How does a protein grip a surface of β-strands where greasy and aromatic side chains lie among charged ones? It has to cover the nonpolar patches without stranding the polar groups that give up their water. That is the problem posed by our target, a DUF3108 domain-containing protein from Bacteroidota.

Here is the target: MKWLIIPLLIFPFMLSAQKEIKLKRRYLAKYEGTVPAYSMGSALEVVDVEETPITVTIGKRFIYTTIGDRKLQGTYKVMFEADKYYLLDATMTGQMVNERILVYKRGKRIARDGMYPQPLADLKKTRRRK

And here is the starting binder, a nanobody: QVQLQESGGGLVQPGGSLRLSCSASGSFFRFFNFGWYRQALGKQRELVANITSDGSTYYIDSVKGRFTISRDNAKNMVYLQMNSLKPEDTAVYFCNASPLSFVVEEDDANYWGQGTQVTVSS

Predicted structure:
């Protein structure tokens, strides 16, 4: 424990060595579902987005998402592990804000809370195991 | 794991005020979004107000301007200040915690308190 002995430089950097929580291998998989329909735009112009197929592939350090024809990739961290799920914080290339993903320990499913205004998507693990 | 306990309910006259408190246990409070829900007799539970982990708030139209949700991350507390209470506000009020942007009702990831009764009666 290394606190407050050095008056100027100690407080934020001495605790950065926390052990990384790793997602167990059984959850590293491809998941698929749909993003529900939603509306977006400004007060002057509203654009309706139809229900769209989504896939999310979770690897050891990387995450790959397809939404319709668009392909996204990024990295993730496990923010914490609860009894029934892991909470992931995903940094996707080209997005200003991160996505939250719950990986449920039972039911072979995830919930993806994407970039606003996209609604929550429920996805189920595909059966293509190797 | 998060455990929630509400307090501050009671009987109050129309136009009165109450402050509900929700005490949350566990080290994960700062990651959670919190909400107050209410359930009147014979009705389904409805959202009243929500506060995200970054402090953004949402209110249903019927309580805007009268109710204020707040959180204290240092004390692991969530509050609902209820002013100008009406008989229509009579319900059991529940605190909810969710790791997602809005509450996904009936999802195992959500945590609920036991509820506190609010009765607005002359």
């Amino acid at each position: 424990m290394k606190w407050l002995i050095i008056p100027l430089l100690i407080f934020p950097f001495m605790l950065s060595a926390q052990k990384e929580i790793k997602l167990k291998r059984r959850y590293l998989a491809k998941y698929e579902g749909t993003v529900p329909a939603y509306s977006m735009g400004s007060a002057l112009e509203v654009v309706d987005v139809e229900e769209t197929p989504i896939t999310v592939t979770i690897g050891k350090r990387f995450i790959y998402t397809t939404i319709g024809d668009r392909k996204l990739q990024g990295t993730y961290k496990v923010m914490f592990e609860a009894d029934k799920y892991y909470l992931l914080d995903a940094t996707m290339t080209g997005q200003m804000v991160n996505e939250r993903i719950l990986v449920y320990k039972r039911g072979k499913r995830i919930a993806r809370d994407g970039m606003y205004p996209q609604p929550l998507a429920d996805l189920k693990k595909t059966r293509r195991r190797k | 794991q998060v455990q929630l306990q509400e307090s501050g309910g009671g009987l109050v006259q129309p136009g009165g005020s109450l402050r509900l408190s929700c005490s949350a246990s566990g080290s994960f409070f700062r990651f959670f979004n919190f909400g107050w829900y209410r359930q009147a007799l014979g009705k389904q539970r409805e959202l009243v107000a929500n506060i995200t982990s970054d402090g953004s708030t949402y209110y249903i139209d019927s309580v805007k301007g009268r109710f204020t949700i707040s959180r204290d991350n240092a004390k692991n507390m969530v509050y609902l200040q209820m002013n100008s209470l009406k008989p229509e506000d009579t319900a059991v009020y529940f605190c909810n915690a969710s790791p997602l942007s809005f509450v996904v009702e009936e999802d195992d990831a959500n945590y609920w308190g036991q509820g506190t009764q609010v009765t607005v009666s002359s």

Numbering runs sequentially along each chain, with no antibody scheme, and mutations always belong to the binder. Every structure and every effect on binding is a computed estimate, and nothing has been measured. The starting nanobody is our first lead.

## Round 1: CDR1 and CDR3 together

We begin with F32D/L100N/D108M/A109M. In CDR1, F32 rests on target F80. In CDR3, L100 lies against target L102, D113 and L120, D108 against target K84, and A109 against target Y85.

If these mutations go ahead, the current lead is predicted to remain by far the better binder. The variant cannot be placed reliably. Making two hydrophobic contacts polar is a plausible cause, but we cannot single out a mutation.

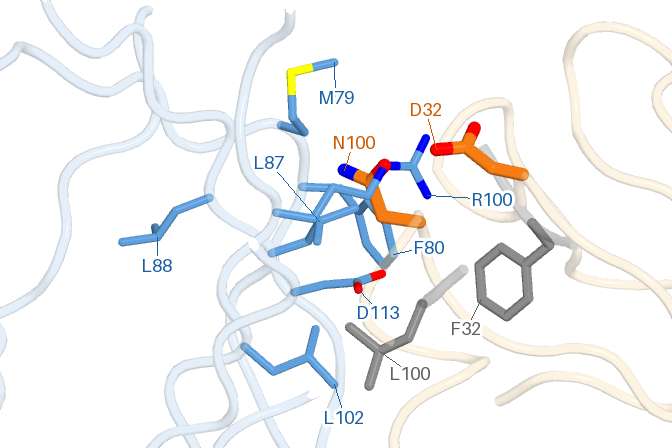
L100N and F32D, laid onto the earlier pose near target F80, L102 and D113, with old side chains gray, new ones orange and target residues blue. These views use one predicted model apiece and draw its polar contacts as dashes; the text counts only contacts that most of the models share.

## Round 2: Position 109

Now take A109M alone, lengthening the small side chain beside target Y85.

With A109M, the binder likely ranks below the current lead in predicted binding. Methionine touches target Y85 and Y104, but binder V104 leaves target L120. The extra bulk may displace the loop.

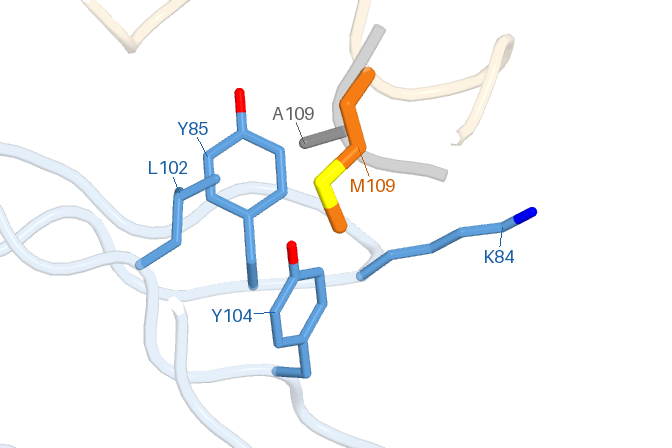
A109M beside target Y85 and Y104.

## Round 3: Two phenylalanines

Next comes F31Y/F102M. F31 sits against target M79 and F80, its backbone hydrogen-bonded to target R100. Binder F102, in CDR3, has no lasting contact.

It seems from the prediction that this variant binds more strongly than the current lead, so we carry both mutations forward. Y31 keeps the old contacts, and M102 reaches target L120 while binder V104 lets go of it. Flexible methionine may suit that leucine, although neither mutation is tested alone.

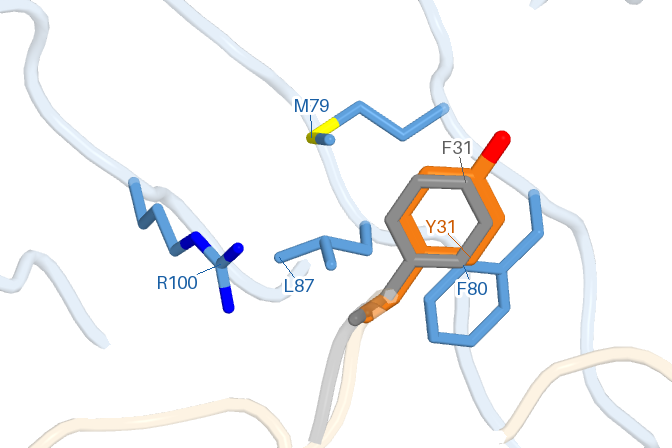
F31Y with target M79, F80, L87 and R100.

## Round 4: Position 100

L100G removes the side chain that lies against target L102 and L120.

Engineered into the current lead, it is predicted to loosen binding drastically, and no dependable pose emerges. This is a single mutation, so the position itself matters. Glycine probably both uncovers the hydrophobic patch and makes the loop floppier.

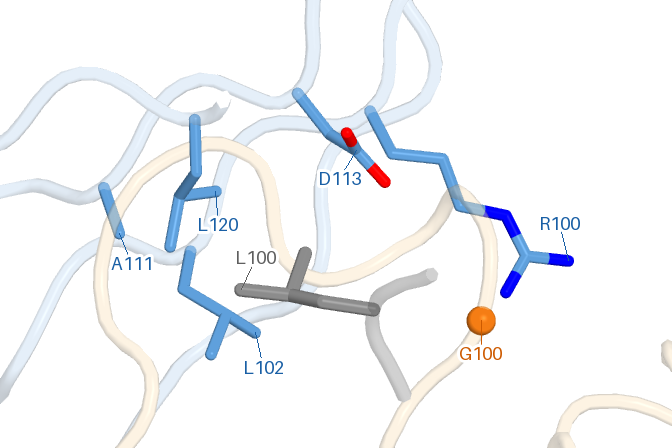
L100G, laid onto the earlier pose near target L102, D113 and L120.

## Round 5: Positions 32 and 101

Consider F32L/S101D. F32 touches target F80, and S101 hydrogen-bonds to target D113 through both backbone and hydroxyl.

The binder with this pair is expected to underperform the current lead badly. L32 still meets target F80, and D101 keeps the backbone bond, but its carboxylate now sits close to that of target D113. Repulsion is a likely cost, and losing the ring at 32 may add to it.

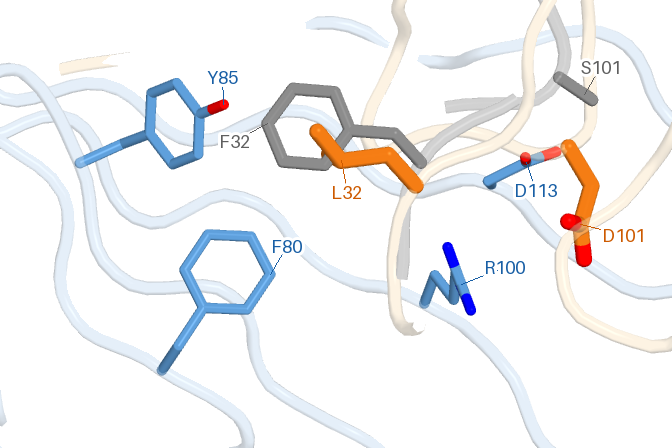
S101D and F32L with target F80, Y85 and D113.

## Round 6: Along both loops

Y31D/S101T/D107V/Y111W changes Y31, on target M79 and F80, and S101, bonded to target D113. D107 touches and hydrogen-bonds to target Y104, while binder Y111 only grazes target A82 and Y85.

Next to the current lead, this variant is predicted to bind far worse. Its placement is too uncertain to read contacts, though a charge facing the hydrophobic patch is one suspect.

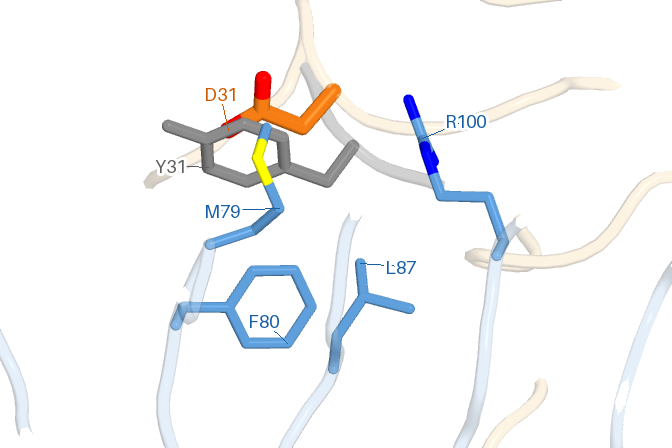
Y31D near target M79, F80 and L87.

## Round 7: Aliphatic side chains

Here we have Y31I/F32M/P99L/A109M. Both CDR1 rings touch target F80. P99, in CDR3, nestles among target Y85, L87 and L102, with a backbone bond to target R100. A109 contacts target Y85, also through a backbone bond.

If this set goes ahead, the current lead is expected to stay far ahead. No convincing complex forms in the model. A109M was already unfavorable alone, and both rings are gone, so we learn little about P99L.

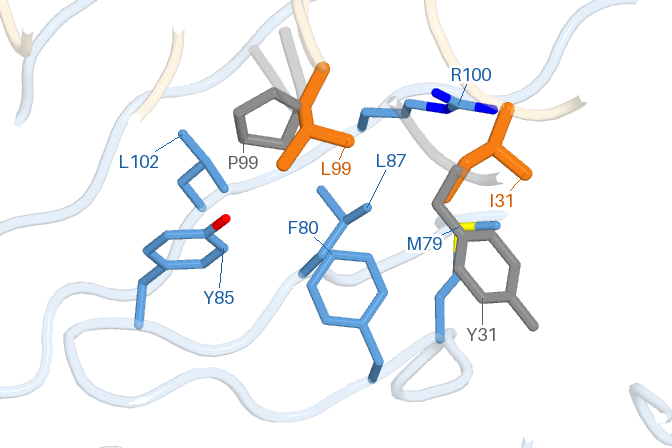
P99L and Y31I near target F80, Y85, L87 and L102.

## Round 8: Position 107

D107Q swaps the aspartate bonded to target Y104 for a longer, neutral amide.

With D107Q, the binder ranks below the current lead in predicted affinity. Glutamine finds no stable partner. Binder L100 gains contact with target R100 and D113, and binder V104 with target L102, apparently without compensating. The short carboxylate probably suits the tyrosine hydroxyl better.

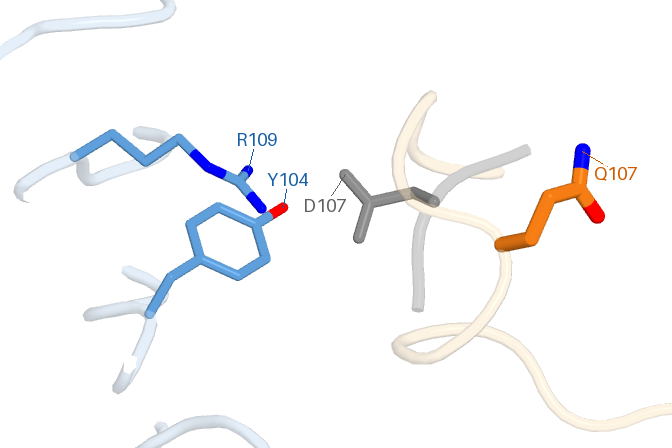
D107Q near target Y104 and R109.

## Round 9: All three CDRs

In Y31S/S53N/L100F/S101T, Y31 starts on target M79 and F80, and L100 on target L102 and L120. S53, in CDR2, hydrogen-bonds to target R100, and S101 to target D113.

This variant seems, in the model, to bind much less strongly than the current lead. F100 still covers the leucines, but S31 retains only its backbone bond, and N53 and T101 merely brush their partners. Lost packing and lost hydrogen bonds probably add up.

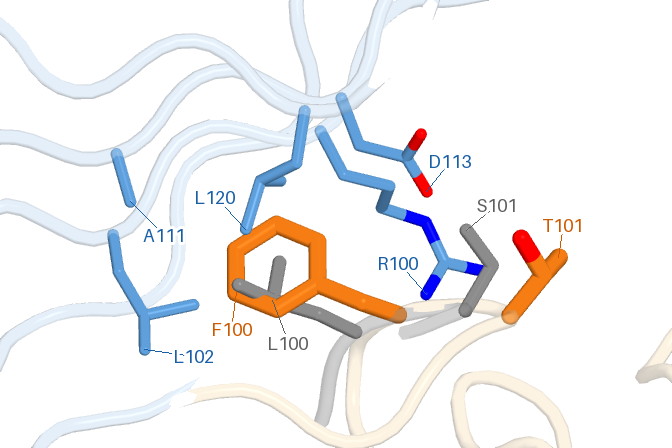
L100F and S101T with target L102, D113 and L120.

## Round 10: Positions 28 and 99

F28N/P99G replaces F28, a CDR1 contact with target F80, and the proline among target Y85, L87 and L102.

Engineered into the current lead, the pair sharply loosens predicted binding, leaving the pose unresolved. Glycine may leave the hydrophobic cluster unfilled, though we cannot separate the two effects.

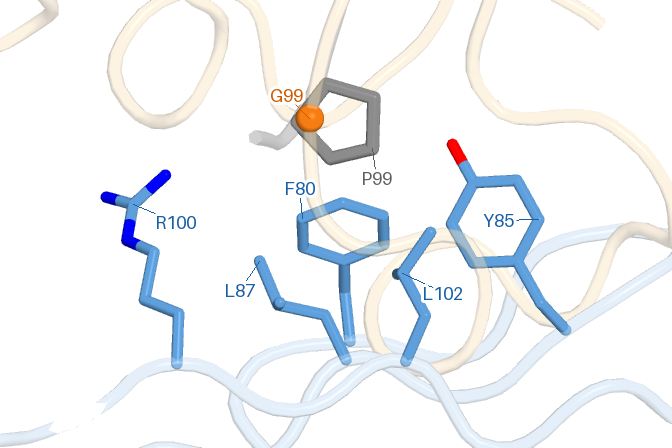
P99G, laid onto the earlier pose near target Y85, L87 and L102.

## Round 11: Positions 100 and 109

L100N/A109L alters the leucine on target L102 and L120 and the alanine against target Y85.

The binder with these mutations is computed to fall far short of the current lead, with no trustworthy pose. That fits what we saw earlier: position 100 seems to need a nonpolar side chain, and 109 a small one.

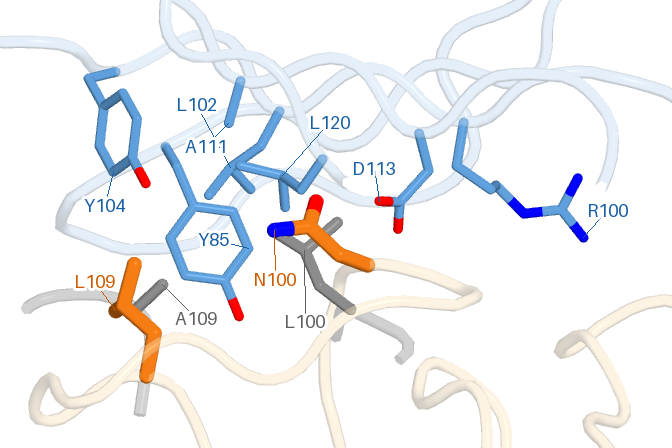
L100N and A109L near target Y85, L102 and L120.

## Round 12: Position 108

D108P replaces an aspartate that lies against target K84 and forms a salt bridge with it.

Next to the current lead, the variant is predicted to bind better, and D108P is carried forward. Proline touches target K84 and Y104. Binder Q1 reaches target D83 and binder A109 reaches target L102, while target Y85 loses its contact with P99 and its backbone bond to A109. Perhaps a stiffer loop and added packing outweigh the salt bridge.

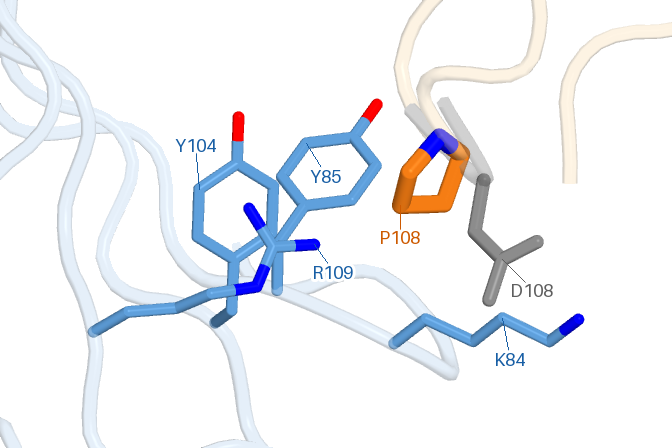
D108P with target K84, Y85 and Y104.

## Round 13: Around target F80 and R100

Now F28L/F32R/S53G/P99L. Both phenylalanines touch target F80, S53 bonds to target R100, and P99 contacts target L87 and L102.

If these go ahead, the current lead is predicted to be much the better binder. L28 keeps target F80, and L99 and P108 add target Y85. But R32 only skims target Y85, G53 loses its bond, and binder Y31 slips off target F80. The new contacts of binder Q1 and A109 also vanish. The changes at 32 and 53 look the likeliest costs.

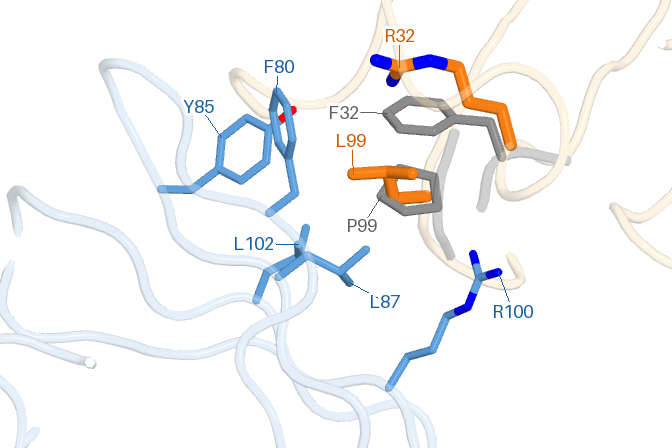
P99L and F32R with target F80, Y85 and L87.

## Round 14: Position 104

V104R puts a long, positive side chain where valine only grazes target L120.

With V104R, the binder likely ranks alongside the current lead in predicted binding, so the lead stays. Arginine lies along target L120 and forms a salt bridge with target D122. The cost of desolvating and ordering it may cancel the gain.

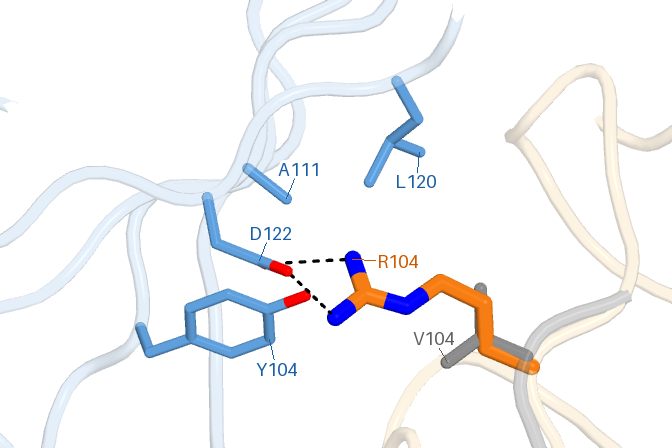
V104R with target L120 and D122.

## Round 15: Positions 31, 99, 104 and 111

Y31M/P99G/V104T/Y111W changes Y31, on target M79 and F80, and P99, on target L87 and L102. Binder V104 is near target L120, and binder Y111 now hydrogen-bonds to target Y85.

It seems from the computation that this variant binds far less strongly than the current lead. We get no reliable arrangement to inspect. Glycine at 99 is again a suspect, in company with three other mutations.

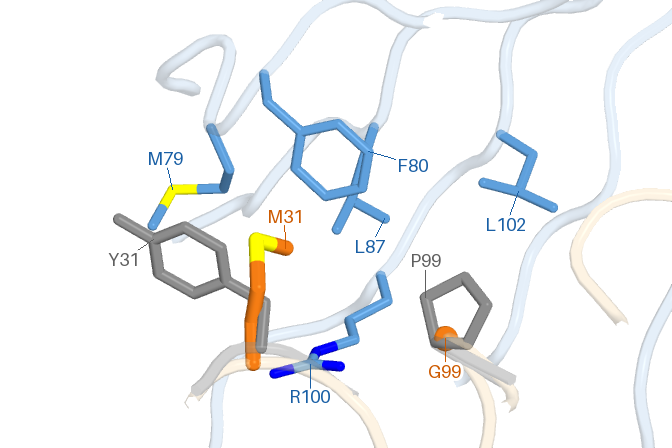
Y31M and P99G, laid onto the earlier pose near target M79, F80, L87 and L102.

## Round 16: Position 101

S101V trades the hydroxyl bonded to target D113 for a branched, nonpolar group.

Engineered into the current lead, it loosens predicted binding. The backbone bond survives, but the side-chain bond goes. Binder L100 gains target R100, and Q1 loses target D83. Since variants with threonine also fared poorly, small size may matter along with the hydroxyl.

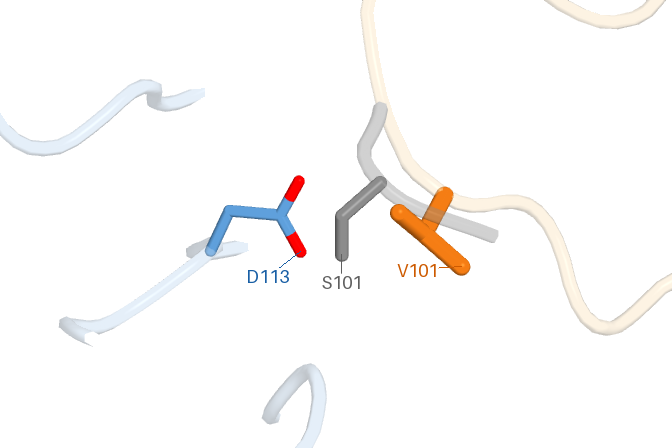
S101V beside target D113.

## Round 17: Positions 28, 32, 99 and 104

Take F28G/F32Y/P99L/V104R. The phenylalanines rest on target F80, P99 touches target L87 and L102, and binder V104 brushes target L120.

The binder with this set is predicted to outbind the current lead, and all four are carried forward. G28 nearly abandons target F80, but Y32 keeps it and hydrogen-bonds to target Y85. L99 spans target F80, Y85, L87 and L102. Binder R104 lies along target L120, pairs with target D122 and bonds to target Y104, despite the nearby positive charge of target R109. P108 gains target Y85, while binder Q1 and A109 lose target D83 and L102, respectively.

Leucine at 99 may work here because position 32 stays aromatic, unlike in its earlier appearances. Still, no single mutation can take the credit.

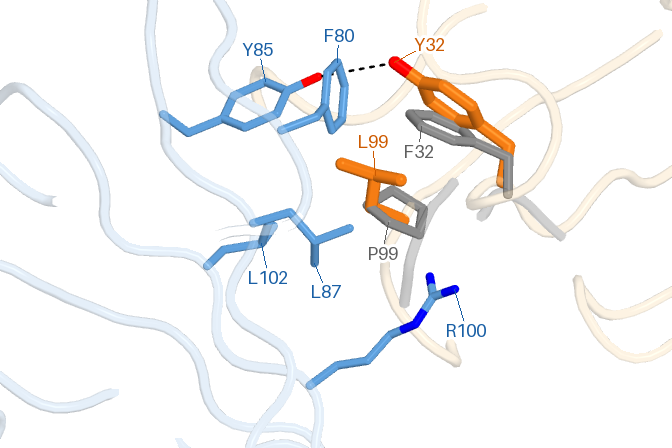
P99L and F32Y with target F80, Y85, L87 and L102.

## What this target wants

The best design overall carries F28G/F31Y/F32Y/P99L/F102M/V104R/D108P. Its interface is modelled with confidence, and its predicted binding is far better than at the start.

Its sequence is: QVQLQESGGGLVQPGGSLRLSCSASGSGFRYYNFGWYRQALGKQRELVANITSDGSTYYIDSVKGRFTISRDNAKNMVYLQMNSLKPEDTAVYFCNASLLSMVREEDPANYWGQGTQVTVSS

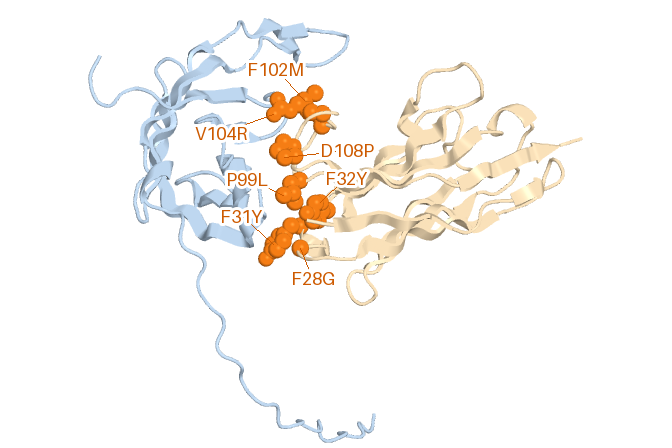
The final complex, with the target pale blue, the binder pale orange and side chains that differ from the start as orange spheres.

The predictions favor hydrophobic cover across target M79, F80, L87, L102 and L120. On the binder, that means aromatic rings at 31 and 32, leucine or proline at 99, leucine at 100 and perhaps methionine at 102. Evidence from a single mutation is strongest at 100, while the ring at 28 appears dispensable in the final combination.

Around that core, they favor well-fitted polar partners: binder S101 for target D113, D107 for target Y104 and, less certainly, S53 for target R100. Proline suits binder position 108 and alanine suits 109, while arginine at 104 is compatible but brings no clear gain alone.

They argue against glycine at binder positions 99 or 100, asparagine at 100, bulk at 109, and a negative or branched side chain facing target D113. And a salt bridge is no guarantee: here, adding one leaves predicted binding about level, and trading one for proline improves it.